# Designing a minibinder against a ferredoxin-like protein

The target is a ferredoxin-like protein from Pseudomonadota, possibly a single domain of it.

Target sequence: MNKPVLAPYKRHAIMCCGKSCGENLPLLNYLKKRVAEAGLIMGDPDAVRVNRAGCLGVCCEGPIMVVHPEGVWYCHLDEAGIDRIVNEHFRGGKVVESLAFHQAE

Starting binder: GGEEEEEEEEELEGLRRRMRRLERNVIRHKEENGEESLVSEADVLIIELAAKRISKAKNLREAQELANYAMMMLDPDVDWAAIANQ

Backbone model:
């Protein structure tokens, strides 16, 4: 059986961009741009996949984003928050606690 | 062995050509459509970086991984196959 090939990646960031979550497409594109500019893309051991979801089941205090494998859920995101997450979490390995409201076990 | 290596090299060059064509087509698409395009600046940047890295890939596997990463980052609501084939 032939199976899809996925490039290696370290983290998967999923942002809620559904109608109920504020339709956060501009912010998603900002995140993608910053991840690319930081070199956290294909070929990097710390590569970050960035995707959107229609609804992540948290329909308040948006914009909402979850980052795996850590299971960290961020809220109230804006461009400044994205900058901190890229620099401190994705590159620095340190969760941005002031923006986090939950972390999976 | 040599027959397999020749097939891999042809496939690698084919992937490089397809990525360069996509890059040229996407840039032209943005120039022609401006603000009305569904293609974002982030999409253009990702494609430019991918095409550059694929051109320097050491083997087919590396090039395929780079292409797969780029495709998963691109906006799924855009018809990338249509742009690639213009």

All structures and effects on binding described here are computed, and none has been tested by experiment.

## 1. Leu49→Ile and Met72→Ser

Q: With Leu49→Ile in helix 2 and Met72→Ser in helix 3, does the binder hold the target any differently?

A: Yes, it is predicted to hold far better. Ile49 keeps the contact with target Ile41 and adds Ala36. Ser72 hydrogen-bonds to target Arg49, where methionine only packed, and retains the backbone bond to Asn51. Binder Asp43 also gains a salt bridge to target Lys32. Neither change can claim the credit from this mutant alone. It becomes the parent, the best design so far, on which further changes are made.

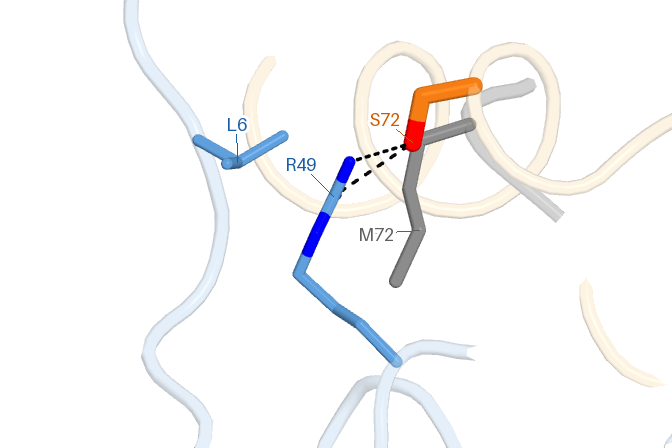
Met72→Ser near target Leu6 and Arg49, with the old side chain gray, the new one orange and target residues blue. These views use one predicted model apiece and draw its polar contacts as dashes; some don't hold up in repeat predictions, and the text doesn't count them.

## 2. Asn68→Glu

Q: Does Asn68→Glu in helix 3 improve, impair or maintain binding?

A: It is predicted to maintain it. Asparagine hydrogen-bonds to the backbone of target Val5. Glutamate instead lies against target Val5 and Leu6, bonds to the Ala7 backbone and pairs with Arg49. Binder Glu65 meanwhile loses contacts with target Leu6 and Ala7, which may offset the gain. The parent stays.

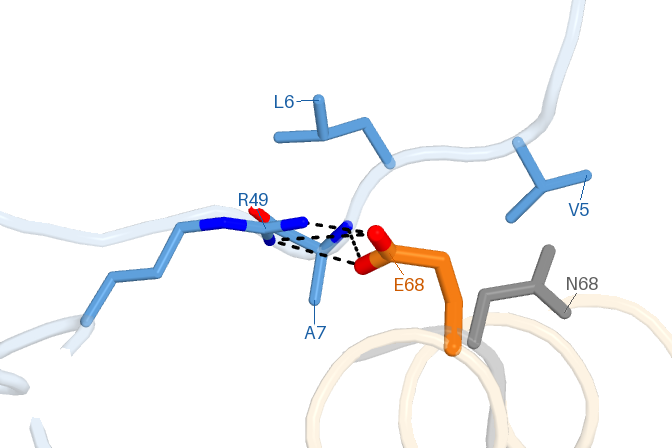
Asn68→Glu beside target Val5, Leu6, Ala7 and Arg49.

## 3. Asp77→Trp

Q: Which way does affinity move with Asp77→Trp, in the loop after helix 3?

A: Sharply downward, by prediction. Tryptophan rests against target Arg52 but cannot replace aspartate's salt bridge to it, and binder Asp43 loses its bridge too. Charge seems to matter more here than bulk. Asp77 stays.

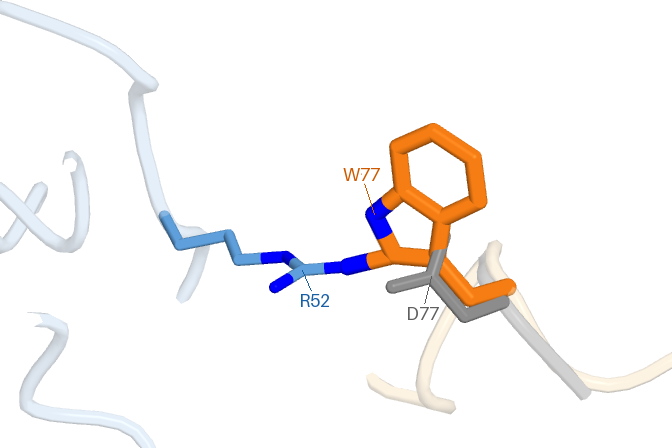
Asp77→Trp beside target Arg52.

## 4. Glu41→Arg and Leu45→Tyr

Q: If we put Glu41→Arg and Leu45→Tyr into helix 2, does the binder's hold change?

A: Yes, the modelled hold weakens. Arg41 gives up glutamate's salt bridge to target Lys33 and finds no lasting partner. Tyr45 keeps the contact with target Ala36 and reaches Glu37. The lost charge pair is a plausible cause, though the changes are not separated. Both are dropped.

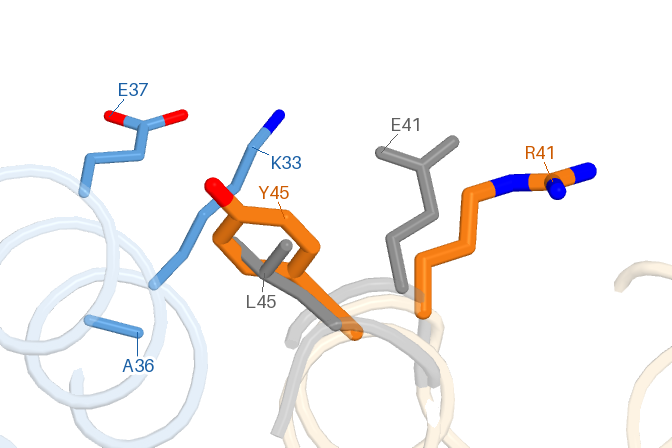
Glu41→Arg and Leu45→Tyr near target Lys33, Ala36 and Glu37.

## 5. Tyr69→Phe

Q: Would Tyr69→Phe in helix 3 improve, impair or maintain binding?

A: It improves predicted binding. Removing the hydroxyl costs hydrogen bonds to the backbone of target Val48 and Arg49. The ring still touches target Ala7, Met42 and Arg49, and trades Tyr9 for Ile41 and Ala47. This largely nonpolar pocket appears to prefer a plain ring. The mutant becomes the parent.

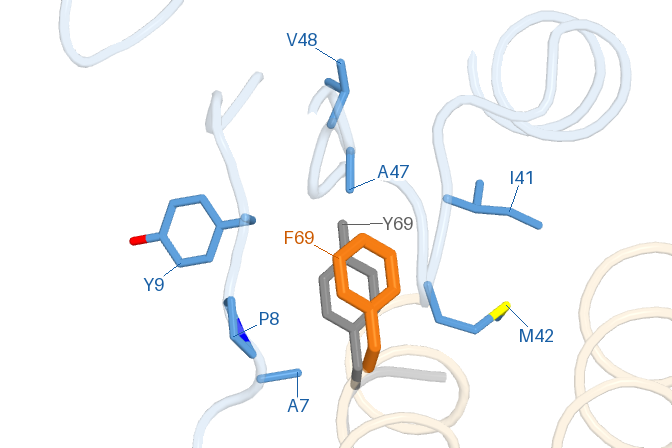
Tyr69→Phe among target Ala7, Tyr9, Ile41, Met42, Ala47 and Val48.

## 6. Ala42→Met and Ser72→Thr

Q: Where does affinity go with Ala42→Met in helix 2 and Ser72→Thr in helix 3?

A: Predicted affinity falls steeply. In the parent, Ala42 nestles against target Asn29, Lys32 and Lys33, and the Ser72 backbone bonds to target Asn51. Larger side chains might crowd either site, but the mutant cannot be placed reliably on the target, so there are no new contacts to consult. Neither change is kept.

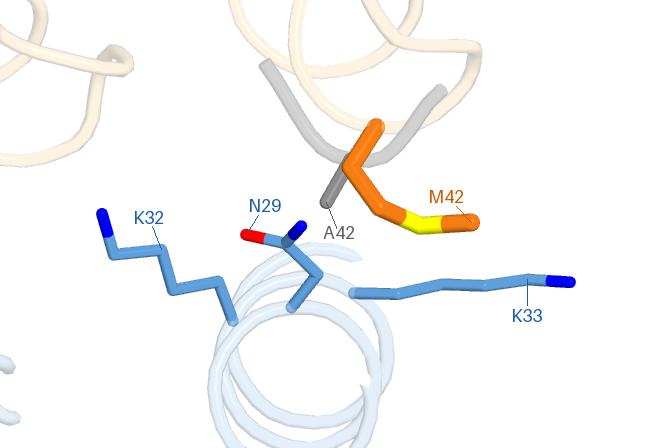
Ala42→Met with target Asn29, Lys32 and Lys33.

## 7. Asn68→Glu alongside Phe69

Q: Now that the parent carries Phe69, does Asn68→Glu alter its hold?

A: Yes, it is expected to hold better. Asparagine offers hydrogen bonds to the backbone of target Val5 and Ala7. Glutamate keeps the Ala7 bond, packs against Val5 and Leu6, and forms a salt bridge with target Arg49.

These are the contacts it made in mutant 2. This time, however, binder Glu65 has already lost the contacts it gave up there, which may explain why the same change now pays. Glu68 joins the parent.

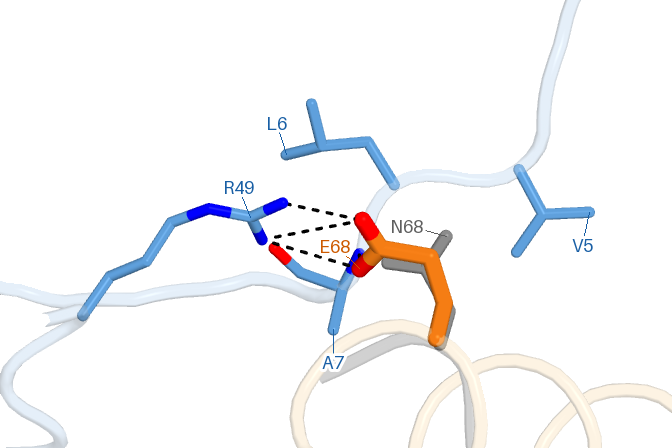
Asn68→Glu with target Val5, Leu6, Ala7 and Arg49.

## 8. Met73→Tyr

Q: Does Met73→Tyr in helix 3 help binding, hurt it or leave it alone?

A: It is predicted to hurt. Tyrosine keeps methionine's contact with target Val50, adds packing against Lys32, Ile41 and Arg49, and bonds to the Val48 backbone. Yet binder Ala42, Asp43 and Ile46 each lose a contact, suggesting that the ring gains its room at helix 2's expense. Met73 stays.

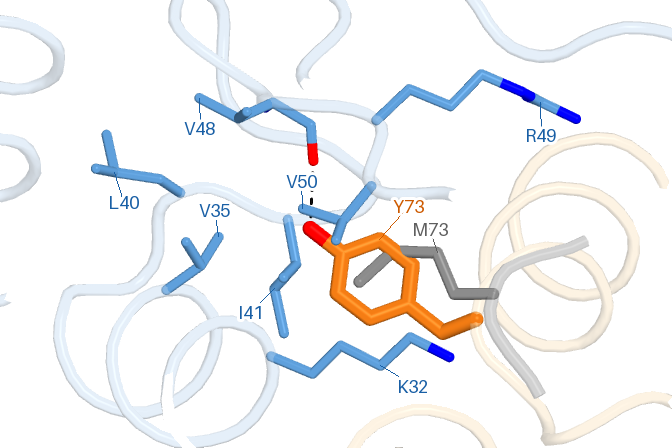
Met73→Tyr among target Lys32, Ile41, Val48, Arg49 and Val50.

## 9. Glu8→Ala

Q: Which direction does affinity take with Glu8→Ala in helix 1?

A: Computed affinity stays about where it was. Neither side chain makes a lasting contact with the target, so the interface has little to gain or lose. The parent is retained.

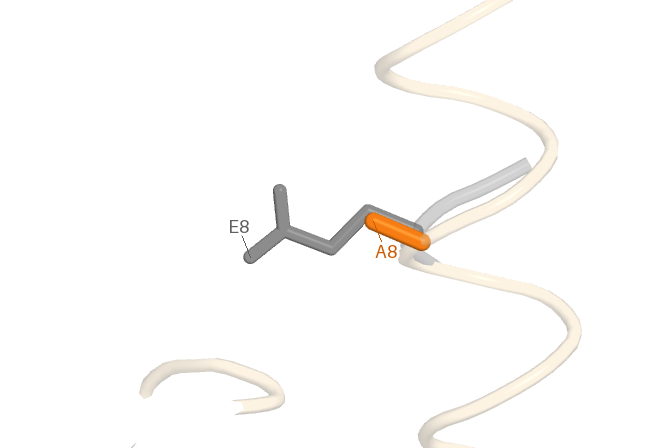
Glu8→Ala, with no target residue near enough to draw.

## 10. Asp75→Asn

Q: If we make Asp75→Asn in the loop after helix 3, does the binder hold differently?

A: Not really; the predicted hold is similar. Aspartate's salt bridge to target Arg52 disappears, and asparagine only grazes that residue and Lys32. Perhaps binder Asp77 is partner enough for the arginine. Binder Asp43 and Ile46 also let go of target Lys32 without evident cost. The parent keeps Asp75.

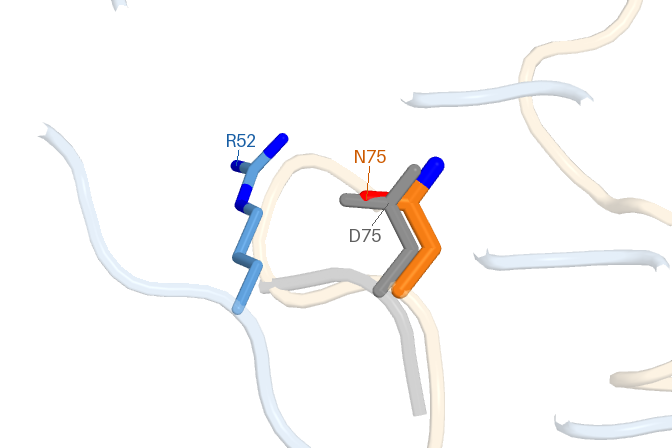
Asp75→Asn beside target Arg52.

## 11. Glu68→Val

Q: Should Glu68→Val in helix 3 improve, impair or maintain binding?

A: It impairs modelled binding. Valine merely brushes target Val5 and Ala7. Short and uncharged, it loses both the bond to the Ala7 backbone and the salt bridge to target Arg49, which probably explains the decline. Glu68 stays.

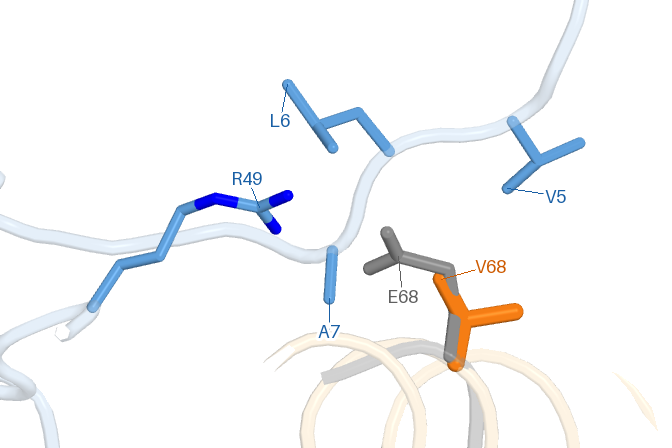
Glu68→Val near target Val5, Leu6, Ala7 and Arg49.

## 12. Arg53→Met

Q: Which way does Arg53→Met in helix 2 move affinity?

A: Essentially nowhere, by prediction. Arginine hydrogen-bonds to the backbone of target Met42, whereas methionine packs against that residue. One contact seems to stand in for the other. The parent keeps Arg53.

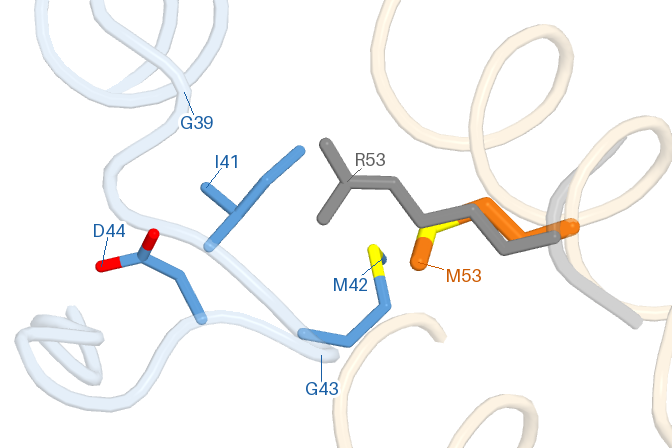
Arg53→Met near target Gly39, Ile41, Met42, Gly43 and Asp44.

## 13. Ser72→Tyr

Q: Does the binder grip any differently with Ser72→Tyr in helix 3?

A: Yes, its predicted grip loosens. Tyrosine bonds to target His12 and spreads over Arg49, Val50 and Asn51. However, serine's hydrogen bond to target Arg49 is gone, and binder Asp43 and Ile46 leave target Lys32. The broader contact apparently fails to compensate. Ser72 stays.

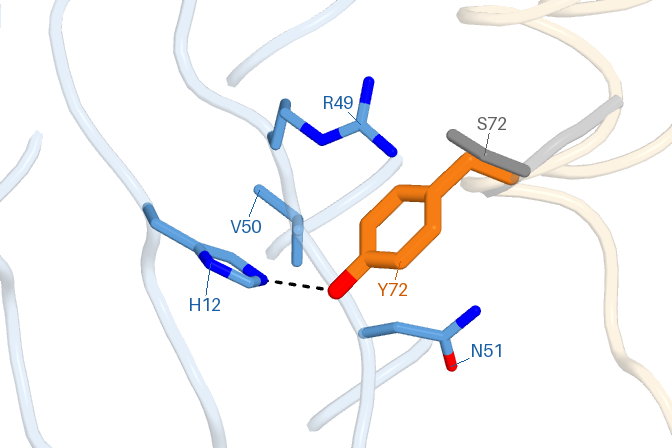
Ser72→Tyr among target His12, Arg49, Val50 and Asn51.

## 14. Ser72→Met

Q: Does Ser72→Met, which restores the starting residue, improve, impair or maintain binding?

A: It is expected to impair it. Methionine lies against target Leu6 and Arg49 and keeps the backbone bond to Asn51, but loses the hydrogen bond to Arg49. This isolates serine's value in the current parent and suggests that it contributed in mutant 1. Serine is kept.

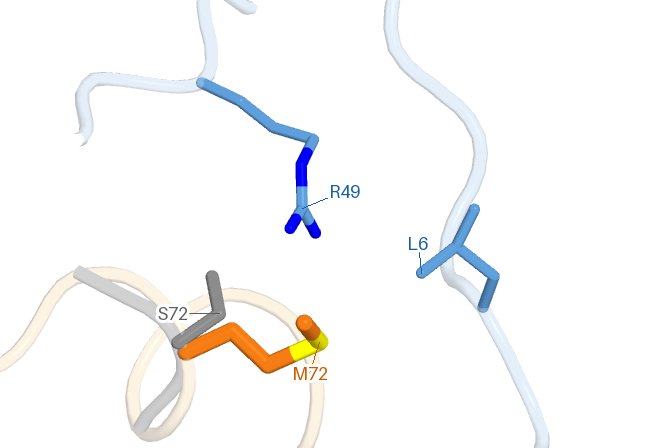
Ser72→Met beside target Leu6 and Arg49.

## 15. Leu45→Glu and Ser72→Asp

Q: Where does affinity move with Leu45→Glu in helix 2 and Ser72→Asp in helix 3?

A: Far downward, in the prediction. Asp72 looks well matched, with a salt bridge to target Arg49 and an added bond to Asn51. Glu45, though, abandons leucine's packing on target Ala36 and puts negative charge near Glu37. Repulsion is a likely cause, but Asp72 is never tried alone and cannot be cleared. Both are dropped.

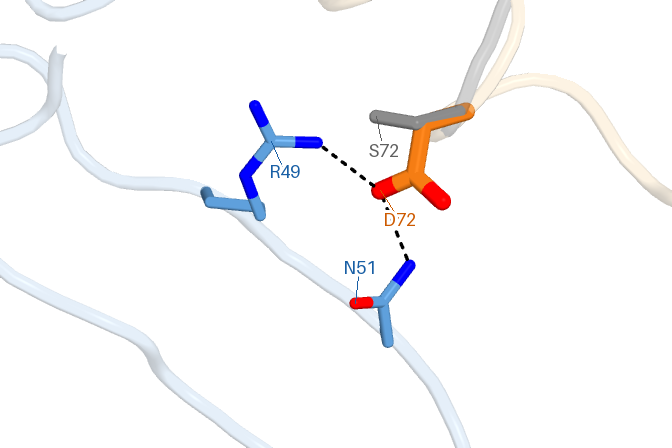
Ser72→Asp beside target Arg49 and Asn51.

## 16. Ile46→Met and Arg53→Ala

Q: If helix 2 takes Ile46→Met and Arg53→Ala, does the hold change?

A: Yes, the computed hold weakens. Binder position 46 shifts from target Lys32 to Ile41, while Ala53 loses the bond to target Met42 and offers nothing in return. Binder Asp43 also loses its salt bridge, and Ser72 its bond to target Arg49. Either change could be responsible, and neither is kept.

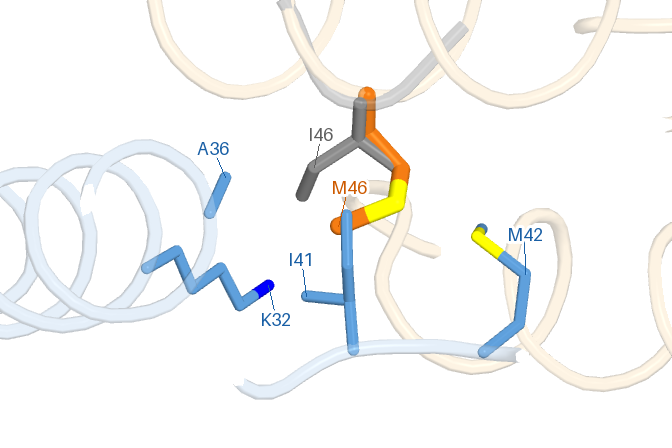
Ile46→Met near target Lys32, Ala36, Ile41 and Met42.

## 17. Ser55→Ala and Leu66→Phe

Q: Do Ser55→Ala in helix 2 and Leu66→Phe in helix 3 improve, impair or maintain binding?

A: They are predicted to maintain it. Binder position 55 has no steady contact either way. Phe66 covers target Met42 as leucine does and extends to Gly43, with no evident benefit. The parent stays.

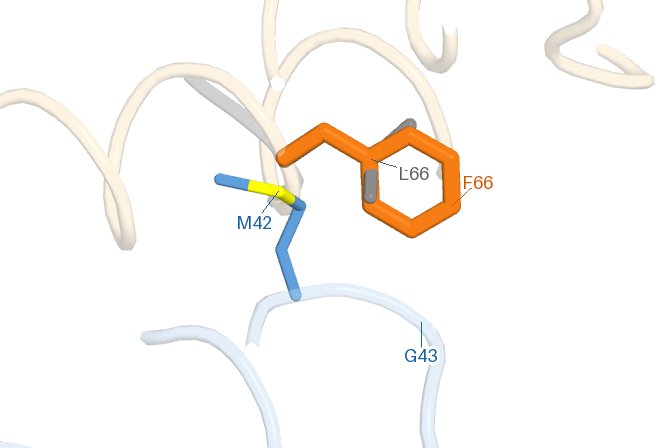
Leu66→Phe beside target Met42 and Gly43.

## What this target wants from a binder

The best design is mutant 7, which carries Leu49→Ile, Asn68→Glu, Tyr69→Phe and Met72→Ser. It is predicted to bind far better than the start, with a confidently modelled interface.

Final sequence: GGEEEEEEEEELEGLRRRMRRLERNVIRHKEENGEESLVSEADVLIIEIAAKRISKAKNLREAQELAEFAMSMLDPDVDWAAIANQ

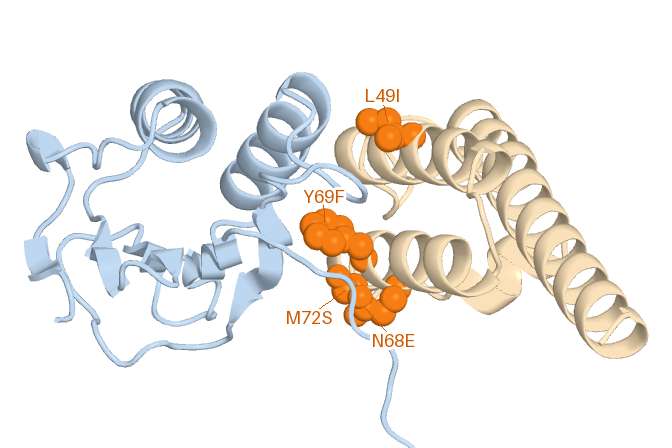
The final complex, with the target pale blue, the binder pale orange and side chains that differ from the start as orange spheres.

On binder helix 3, the predictions favor a nonpolar ring at 69, set against target Ala7, Ile41 and Met42. Around it they favor polar partners for target Arg49: glutamate at 68, whose benefit appears alongside Phe69, and a small serine at 72. In the following loop, they favor aspartate at 77 facing target Arg52, while the charge at 75 seems dispensable.

On binder helix 2, the favored design sets nonpolar Leu45 and Ile49 against target Ala36 and pairs acidic Glu41 and Asp43 with target Lys33 and Lys32. Binder position 53 accepts arginine or methionine beside target Met42.

The predictions disfavor valine at binder position 68, methionine or tyrosine at 72, tyrosine at 73 and tryptophan at 77. Paired changes warn, less conclusively, against positive charge at 41, bulk at 42 and negative charge at 45. Here, a side chain that touches more of the target does not necessarily improve predicted binding.